Interviewer: Which surface of the target does the binder cover?

Designer: A largely helical face, with an adjoining strand and loop, on a RelE/StbE family mRNA interferase toxin from a type II toxin-antitoxin system of Pseudomonadota. Every structure and binding outcome here is computed rather than measured.

Interviewer: The target's sequence is: MQEIRYTSRFKLSAGTIWSFAKKIDKLLMDAVSLLAVDEALPRSYFDHELTGEWKDFRDCHLRPDLILIYRKPDDNRLELVRLGSHSEIGF

The starting 90-residue minibinder is: MLSRDEILEKLLELSRKLQKFFSGEKGKAFNEAIKKFRKNPDGLDDVRFQGRKMFLDLKVEVTKETNPEKKEKLEKKHKELMKLFYEVLQ

Folding the sequences together gives this model.
Amino acid sequence: MQEIRYTSRFKLSAGTIWSFAKKIDKLLMDAVSLLAVDEALPRSYFDHELTGEWKDFRDCHLRPDLILIYRKPDDNRLELVRLGSHSEIGF
Amino acid sequence: MLSRDEILEKLLELSRKLQKFFSGEKGKAFNEAIKKFRKNPDGLDDVRFQGRKMFLDLKVEVTKETNPEKKEKLEKKHKELMKLFYEVLQ
């Protein structure tokens, strides 16, 4: 089982979004619980690697304009890096 | 809108119920955040964050459960206890 880690940037973005949205909690928990047990995400998530300065990070879509950026630094850790819309993340 | 004392009462109730169904290890940071909030009301945002983190960790444990009957039981309890937590978030 992978240990879930949270970055300072994730905590900040999640705090803004989580204040009002139990639907977002459900979407996040569904995706992260699969990632933490090394299950493939359903194709509807559009899970993919990022490039350039984001090398080794991945992007998946919890819904059309809600993005989770994460990475697995090693076999034992899942790191949640950012949560937000394309514009909030700067994509 | 809940008062500070009502929020604290609900958090302590939630903590007790969580210990019945899940190991105390996963709730340790949440319980520490509650203790800090008890002493300083500025700590509520950390309680909210640690609670969400805890419920995510518990969801992972439910996802890992292989016994279908036990998994369904844990899933129902996870959902029930999250409802109590959301009362605090308002």

What does K26->M do in the binder?

Designer: This loop lysine has no stable target contact. Replacing it is predicted to diminish binding. Methionine makes no stable contact either, and the binder loses packing on target I4 and a hydrogen bond to target S33, for no evident local reason.

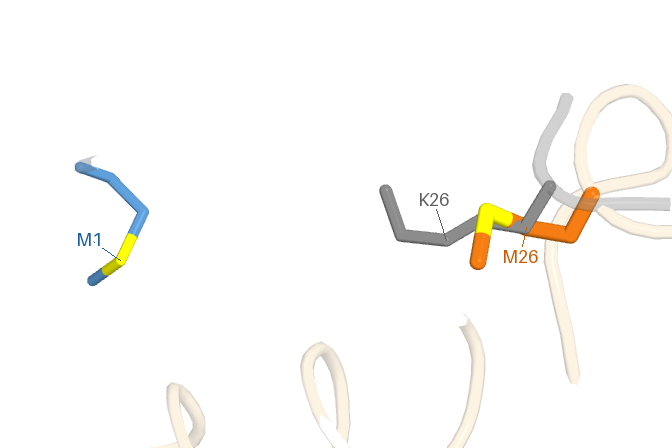
K26->M with target M1, showing the old side chain in gray, the new in orange and the target in blue. Each close-up shows one of several predicted models, with close polar atoms joined by dashes; a bond that most other predictions lack is treated as absent in the text.

Interviewer: What about F55->I, L56->A and K59->E together?

Designer: All sit in binder helix 3. L56 rests against target I4, Y6, M29 and V32, while K59 meets M29 and F55 grazes it. The variant is predicted to diminish binding. It adopts a different pose, near target H48, H61 and H86, perhaps because shrinking leucine removes an anchor.

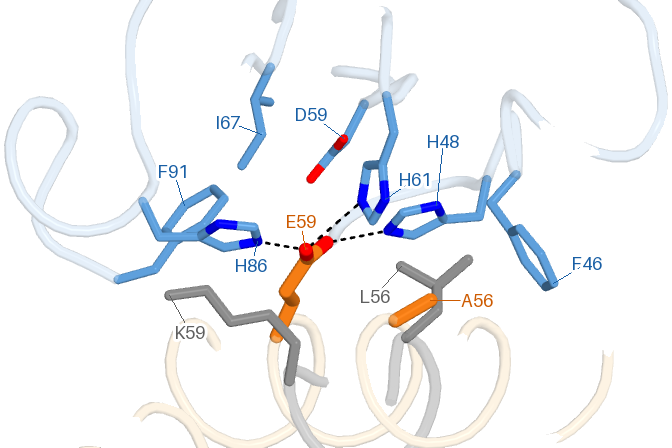
K59->E and L56->A near target H48, H61 and H86, with the old binder laid onto the new pose.

Interviewer: And T63->V?

Designer: T63, in helix 3, hydrogen-bonds to target S33. Valine is predicted to boost binding and is carried forward. It gives up that bond and contacts target V37, suggesting that this spot suits a nonpolar side chain.

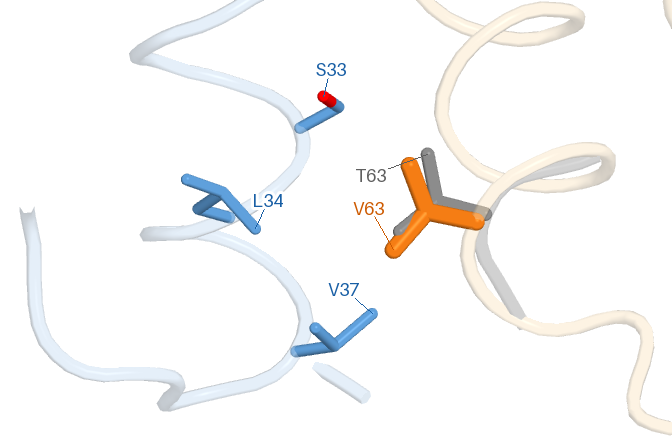
T63->V with target S33, L34 and V37.

Interviewer: How do R52->H, F55->M and H78->M fare?

Designer: R52, in helix 3, forms a salt bridge with target D25, lies against W18 and hydrogen-bonds to the A14 backbone. Binder F55 touches target M29, which H78 brushes from helix 4. Against the best design so far, the trio is predicted to diminish binding. M55 keeps its contact, M78 has none, and H52 hydrogen-bonds to target D25. Histidine is mostly neutral, so the missing salt bridge may contribute.

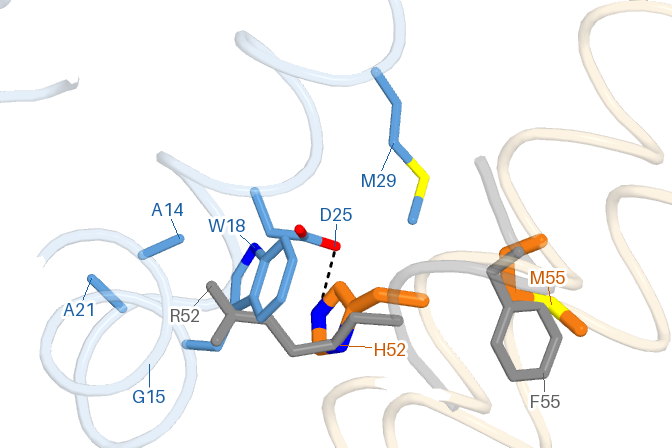
R52->H and F55->M with target A14, W18, D25 and M29.

Interviewer: What about R52->K alone?

Designer: It replaces the same arginine at target A14, W18 and D25. This substitution is predicted to boost binding and joins V63 in the best design so far. Lysine keeps the salt bridge, hydrogen-bonds to the backbone of target A14 and S19, and meets F20. Binder R48 and F85 also reach F20, so a slimmer positive group may let the binder settle against that loop.

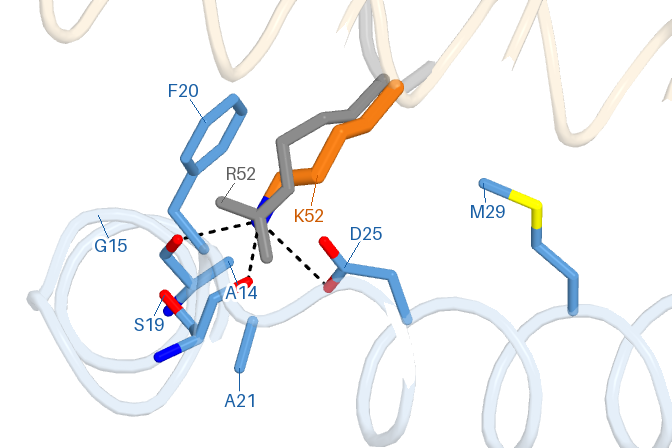
R52->K with target A14, S19, F20 and D25.

Interviewer: What happens with G27->A, K79->E and Y86->H?

Designer: Only Y86, in helix 4, has steady contacts, lying against target F20 and K22 and hydrogen-bonding to D25. The combination is predicted to diminish binding sharply. H86 retains the hydrogen bond but loses target F20. The smaller ring may be responsible, though the other substitutions could matter without touching the target.

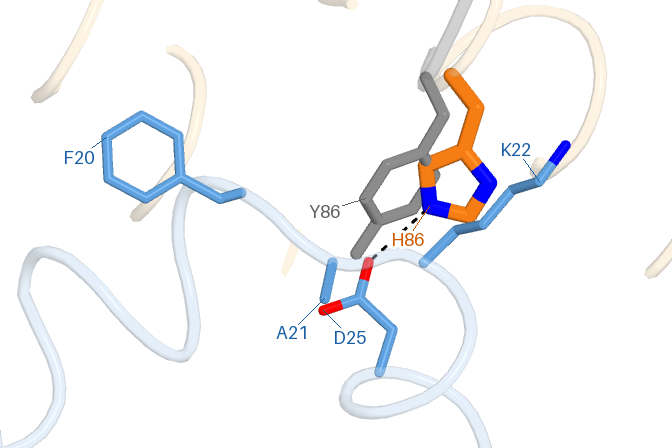
Y86->H with target F20, K22 and D25.

Interviewer: And F85->S?

Designer: F85, in helix 4, leans on target F20. Serine there is predicted to diminish binding greatly. It has no lasting contact, and binder R48 loses F20 too. That target ring probably needs a large nonpolar partner.

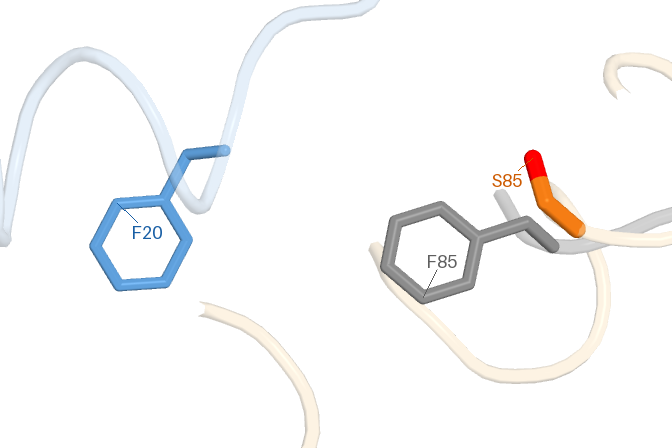
F85->S with target F20.

Interviewer: How about R48->V, L56->V and K59->I?

Designer: Along helix 3, R48 meets target F20, L56 meets target I4, M29 and V32, and K59 now forms a salt bridge with target D30. Together the substitutions are predicted to diminish binding severely. No reliable pose emerges, so contacts cannot explain it, though these beta-branched residues generally suit helices less well.

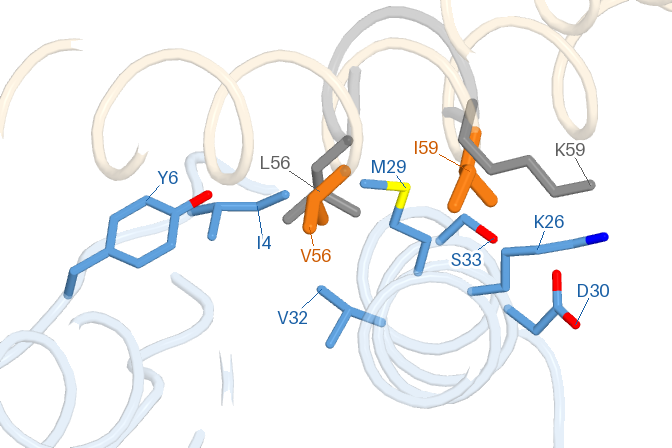
K59->I and L56->V near target I4, M29, D30 and V32, with the variant laid onto the earlier design's pose.

Interviewer: What comes of F55->I, K59->V and M82->L?

Designer: All three original residues touch target M29. K59 also reaches target D30 and S33, and M82, in helix 4, target K26. This variant is predicted to diminish binding. The pose shifts, I55 loses contact, and the links to target D30 and K26 disappear. Any of these losses might contribute.

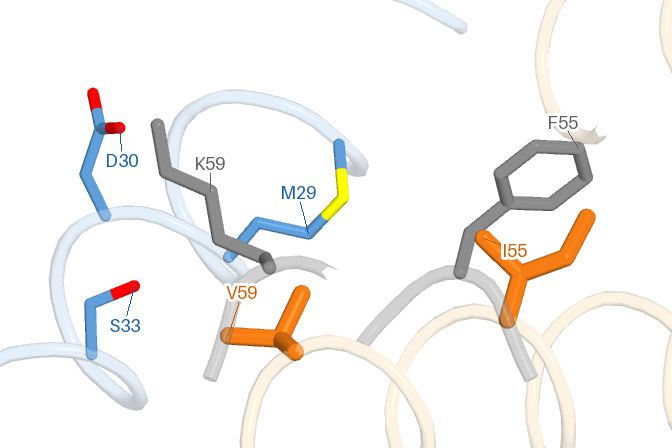
K59->V and F55->I with target M29, D30 and S33.

Interviewer: And K59->L by itself?

Designer: Lysine lies along target M29 and S33 while pairing with D30. Swapping it is predicted to diminish binding. Leucine preserves the packing but cannot form the salt bridge, and the pose shifts, so the charge seems to matter.

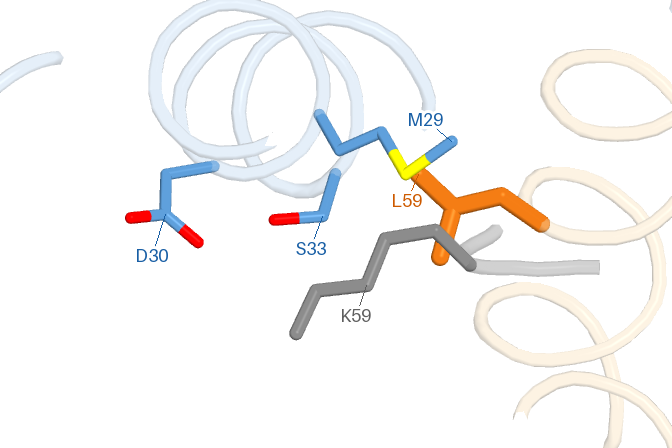
K59->L with target M29, D30 and S33.

Interviewer: What about R48->N, L56->Q and Y86->H?

Designer: R48 and Y86 share target F20, Y86 also meets target K22 and D25, and L56 covers target I4, M29 and V32. These changes are predicted to diminish binding by a wide margin. The pose is too uncertain to read, although polar glutamine plausibly suits leucine's nonpolar patch poorly.

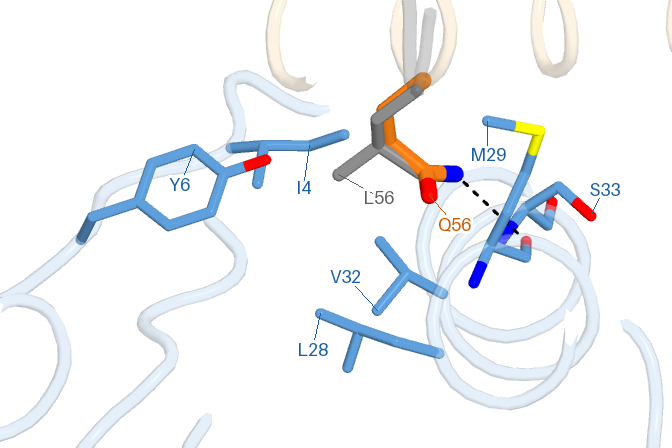
L56->Q with target I4, Y6, M29 and V32.

Interviewer: How do F55->L, K83->D and L84->F turn out?

Designer: F55 rests on target M29. In helix 4, K83 grazes target K22, and L84 has no steady partner. The set is predicted to boost binding, and all three enter the best design so far. L55 keeps its contact, F84 gains none, and D83 forms a salt bridge with target K22. Replacing a like charge with an opposite one is a plausible reason, but no variant isolates it.

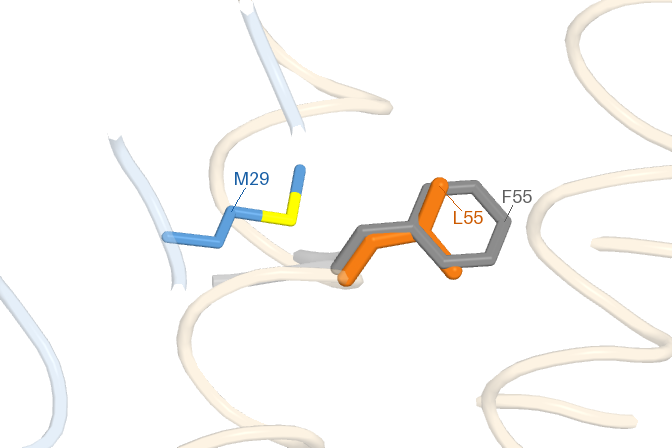
F55->L with target M29.

Interviewer: And D45->L, L56->W and V60->Y?

Designer: In helix 3, D45 skims target G15, L56 covers target I4, M29 and V32, and V60 meets target M1 and S33. The trio is predicted to diminish binding steeply. The added bulk may crowd the interface, but there is no dependable pose to show it.

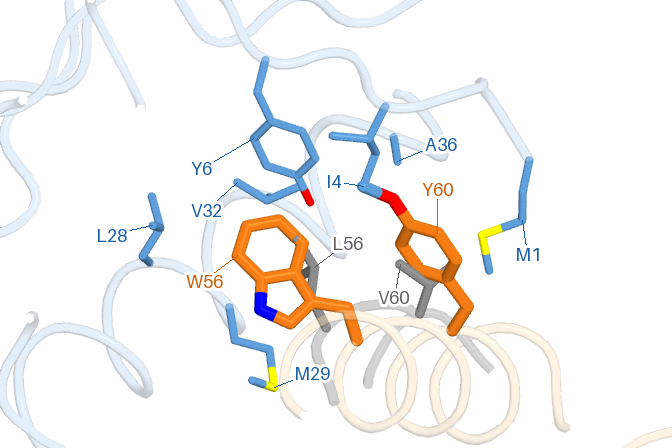
L56->W and V60->Y with target M1, I4, M29 and V32.

Interviewer: What does Y86->D do?

Designer: The tyrosine spans target F20, K22 and D25. Losing it is predicted to diminish binding strongly. Aspartate still touches target K22 but leaves F20 and brings a negative charge near D25, while binder D83 loses its salt bridge. Repulsion and lost ring packing probably both contribute.

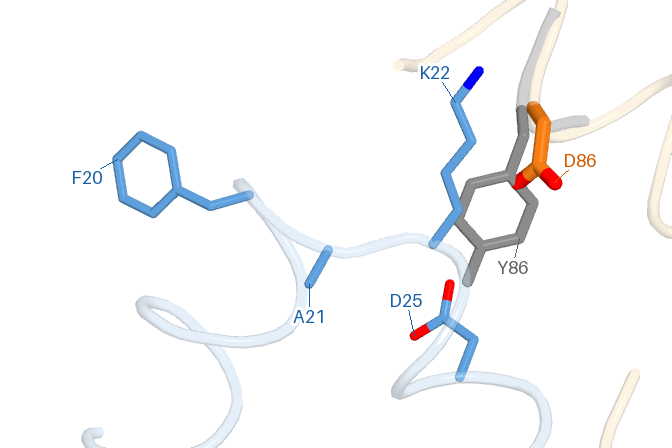
Y86->D with target F20, K22 and D25.

Interviewer: And K73->E?

Designer: K73, in helix 4, has no regular target contact. The substitution is predicted to leave binding about unchanged and is not kept. Glutamate finds no partner either, which likely explains the tolerance.

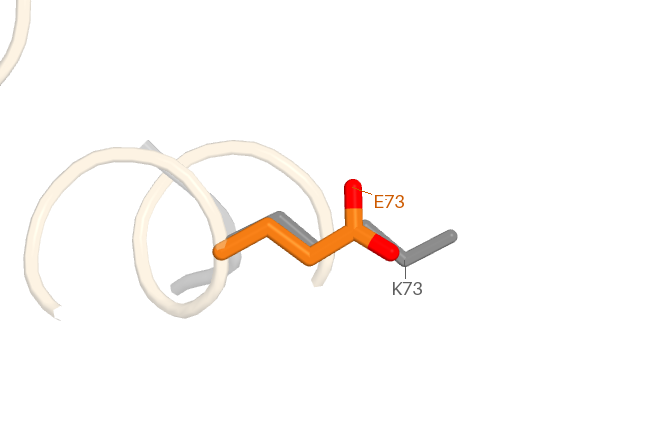
K73->E, with no target residue close enough to draw.

Interviewer: What about F49->R, H78->Y and L89->N?

Designer: F49, in helix 3, lies against target Y6 and K11. In helix 4, H78 brushes target M29 and L89 meets target F20. The variant is predicted to diminish binding. Y78 settles on target M29, but R49 and N89 make no steady contact, so two lost nonpolar contacts may outweigh the gain.

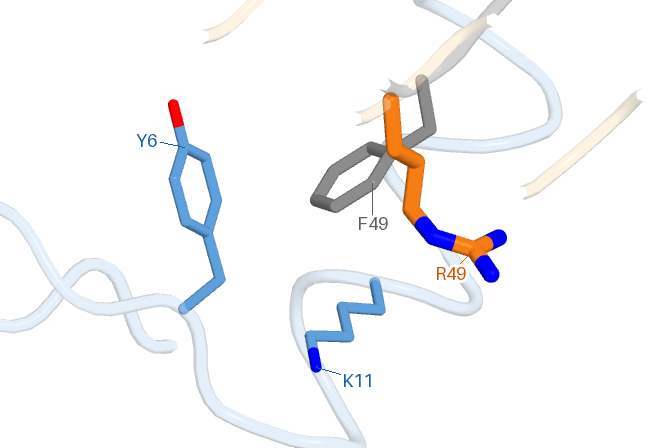
F49->R with target Y6 and K11.

Interviewer: And L56->W alone?

Designer: Leucine sits among target I4, M29 and V32. Tryptophan is predicted to diminish binding greatly. It keeps target M29 and V32 and trades I4 for Y6, L28 and L80, while binder V63 loses target S33. The contacts alone do not explain so large a drop, but the ring may be too bulky to fit comfortably.

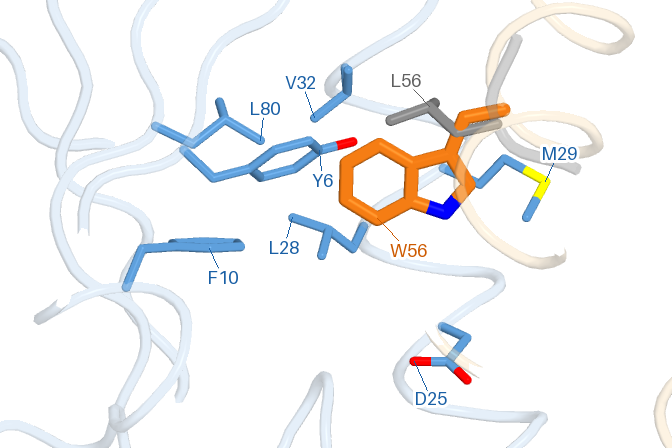
L56->W with target Y6, L28, M29, V32 and L80.

Interviewer: Which design is best overall?

Designer: The one combining R52->K, F55->L, T63->V, K83->D and L84->F, which together are predicted to boost binding greatly over the start.

Its sequence is: MLSRDEILEKLLELSRKLQKFFSGEKGKAFNEAIKKFRKNPDGLDDVRFQGKKMLLDLKVEVVKETNPEKKEKLEKKHKELMDFFYEVLQ

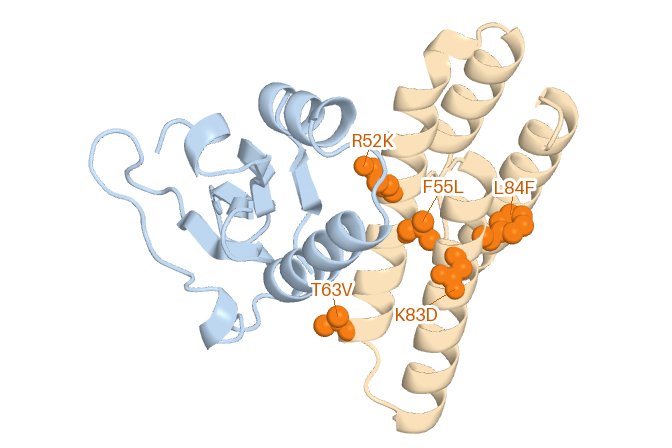
The final complex, with the target pale blue, the binder pale orange and side chains that differ from the start as orange spheres.

Interviewer: So what does this target want from a binder?

Designer: The predictions favor two nonpolar patches flanked by complementary charges. In helix 3, position 56 needs a leucine-sized side chain for target I4, M29 and V32, supported by binder F49, L55, V60 and V63. In helix 4, aromatic F85 and Y86 join L89 around target F20, with Y86 also hydrogen-bonding to target D25. Binder K52, K59 and D83 pair with target D25, D30 and K22, respectively. The predictions argue against a bulky ring at binder position 56, losing the positive charge at 59 and possibly 52, a small polar residue at 85, and a negative charge at 86.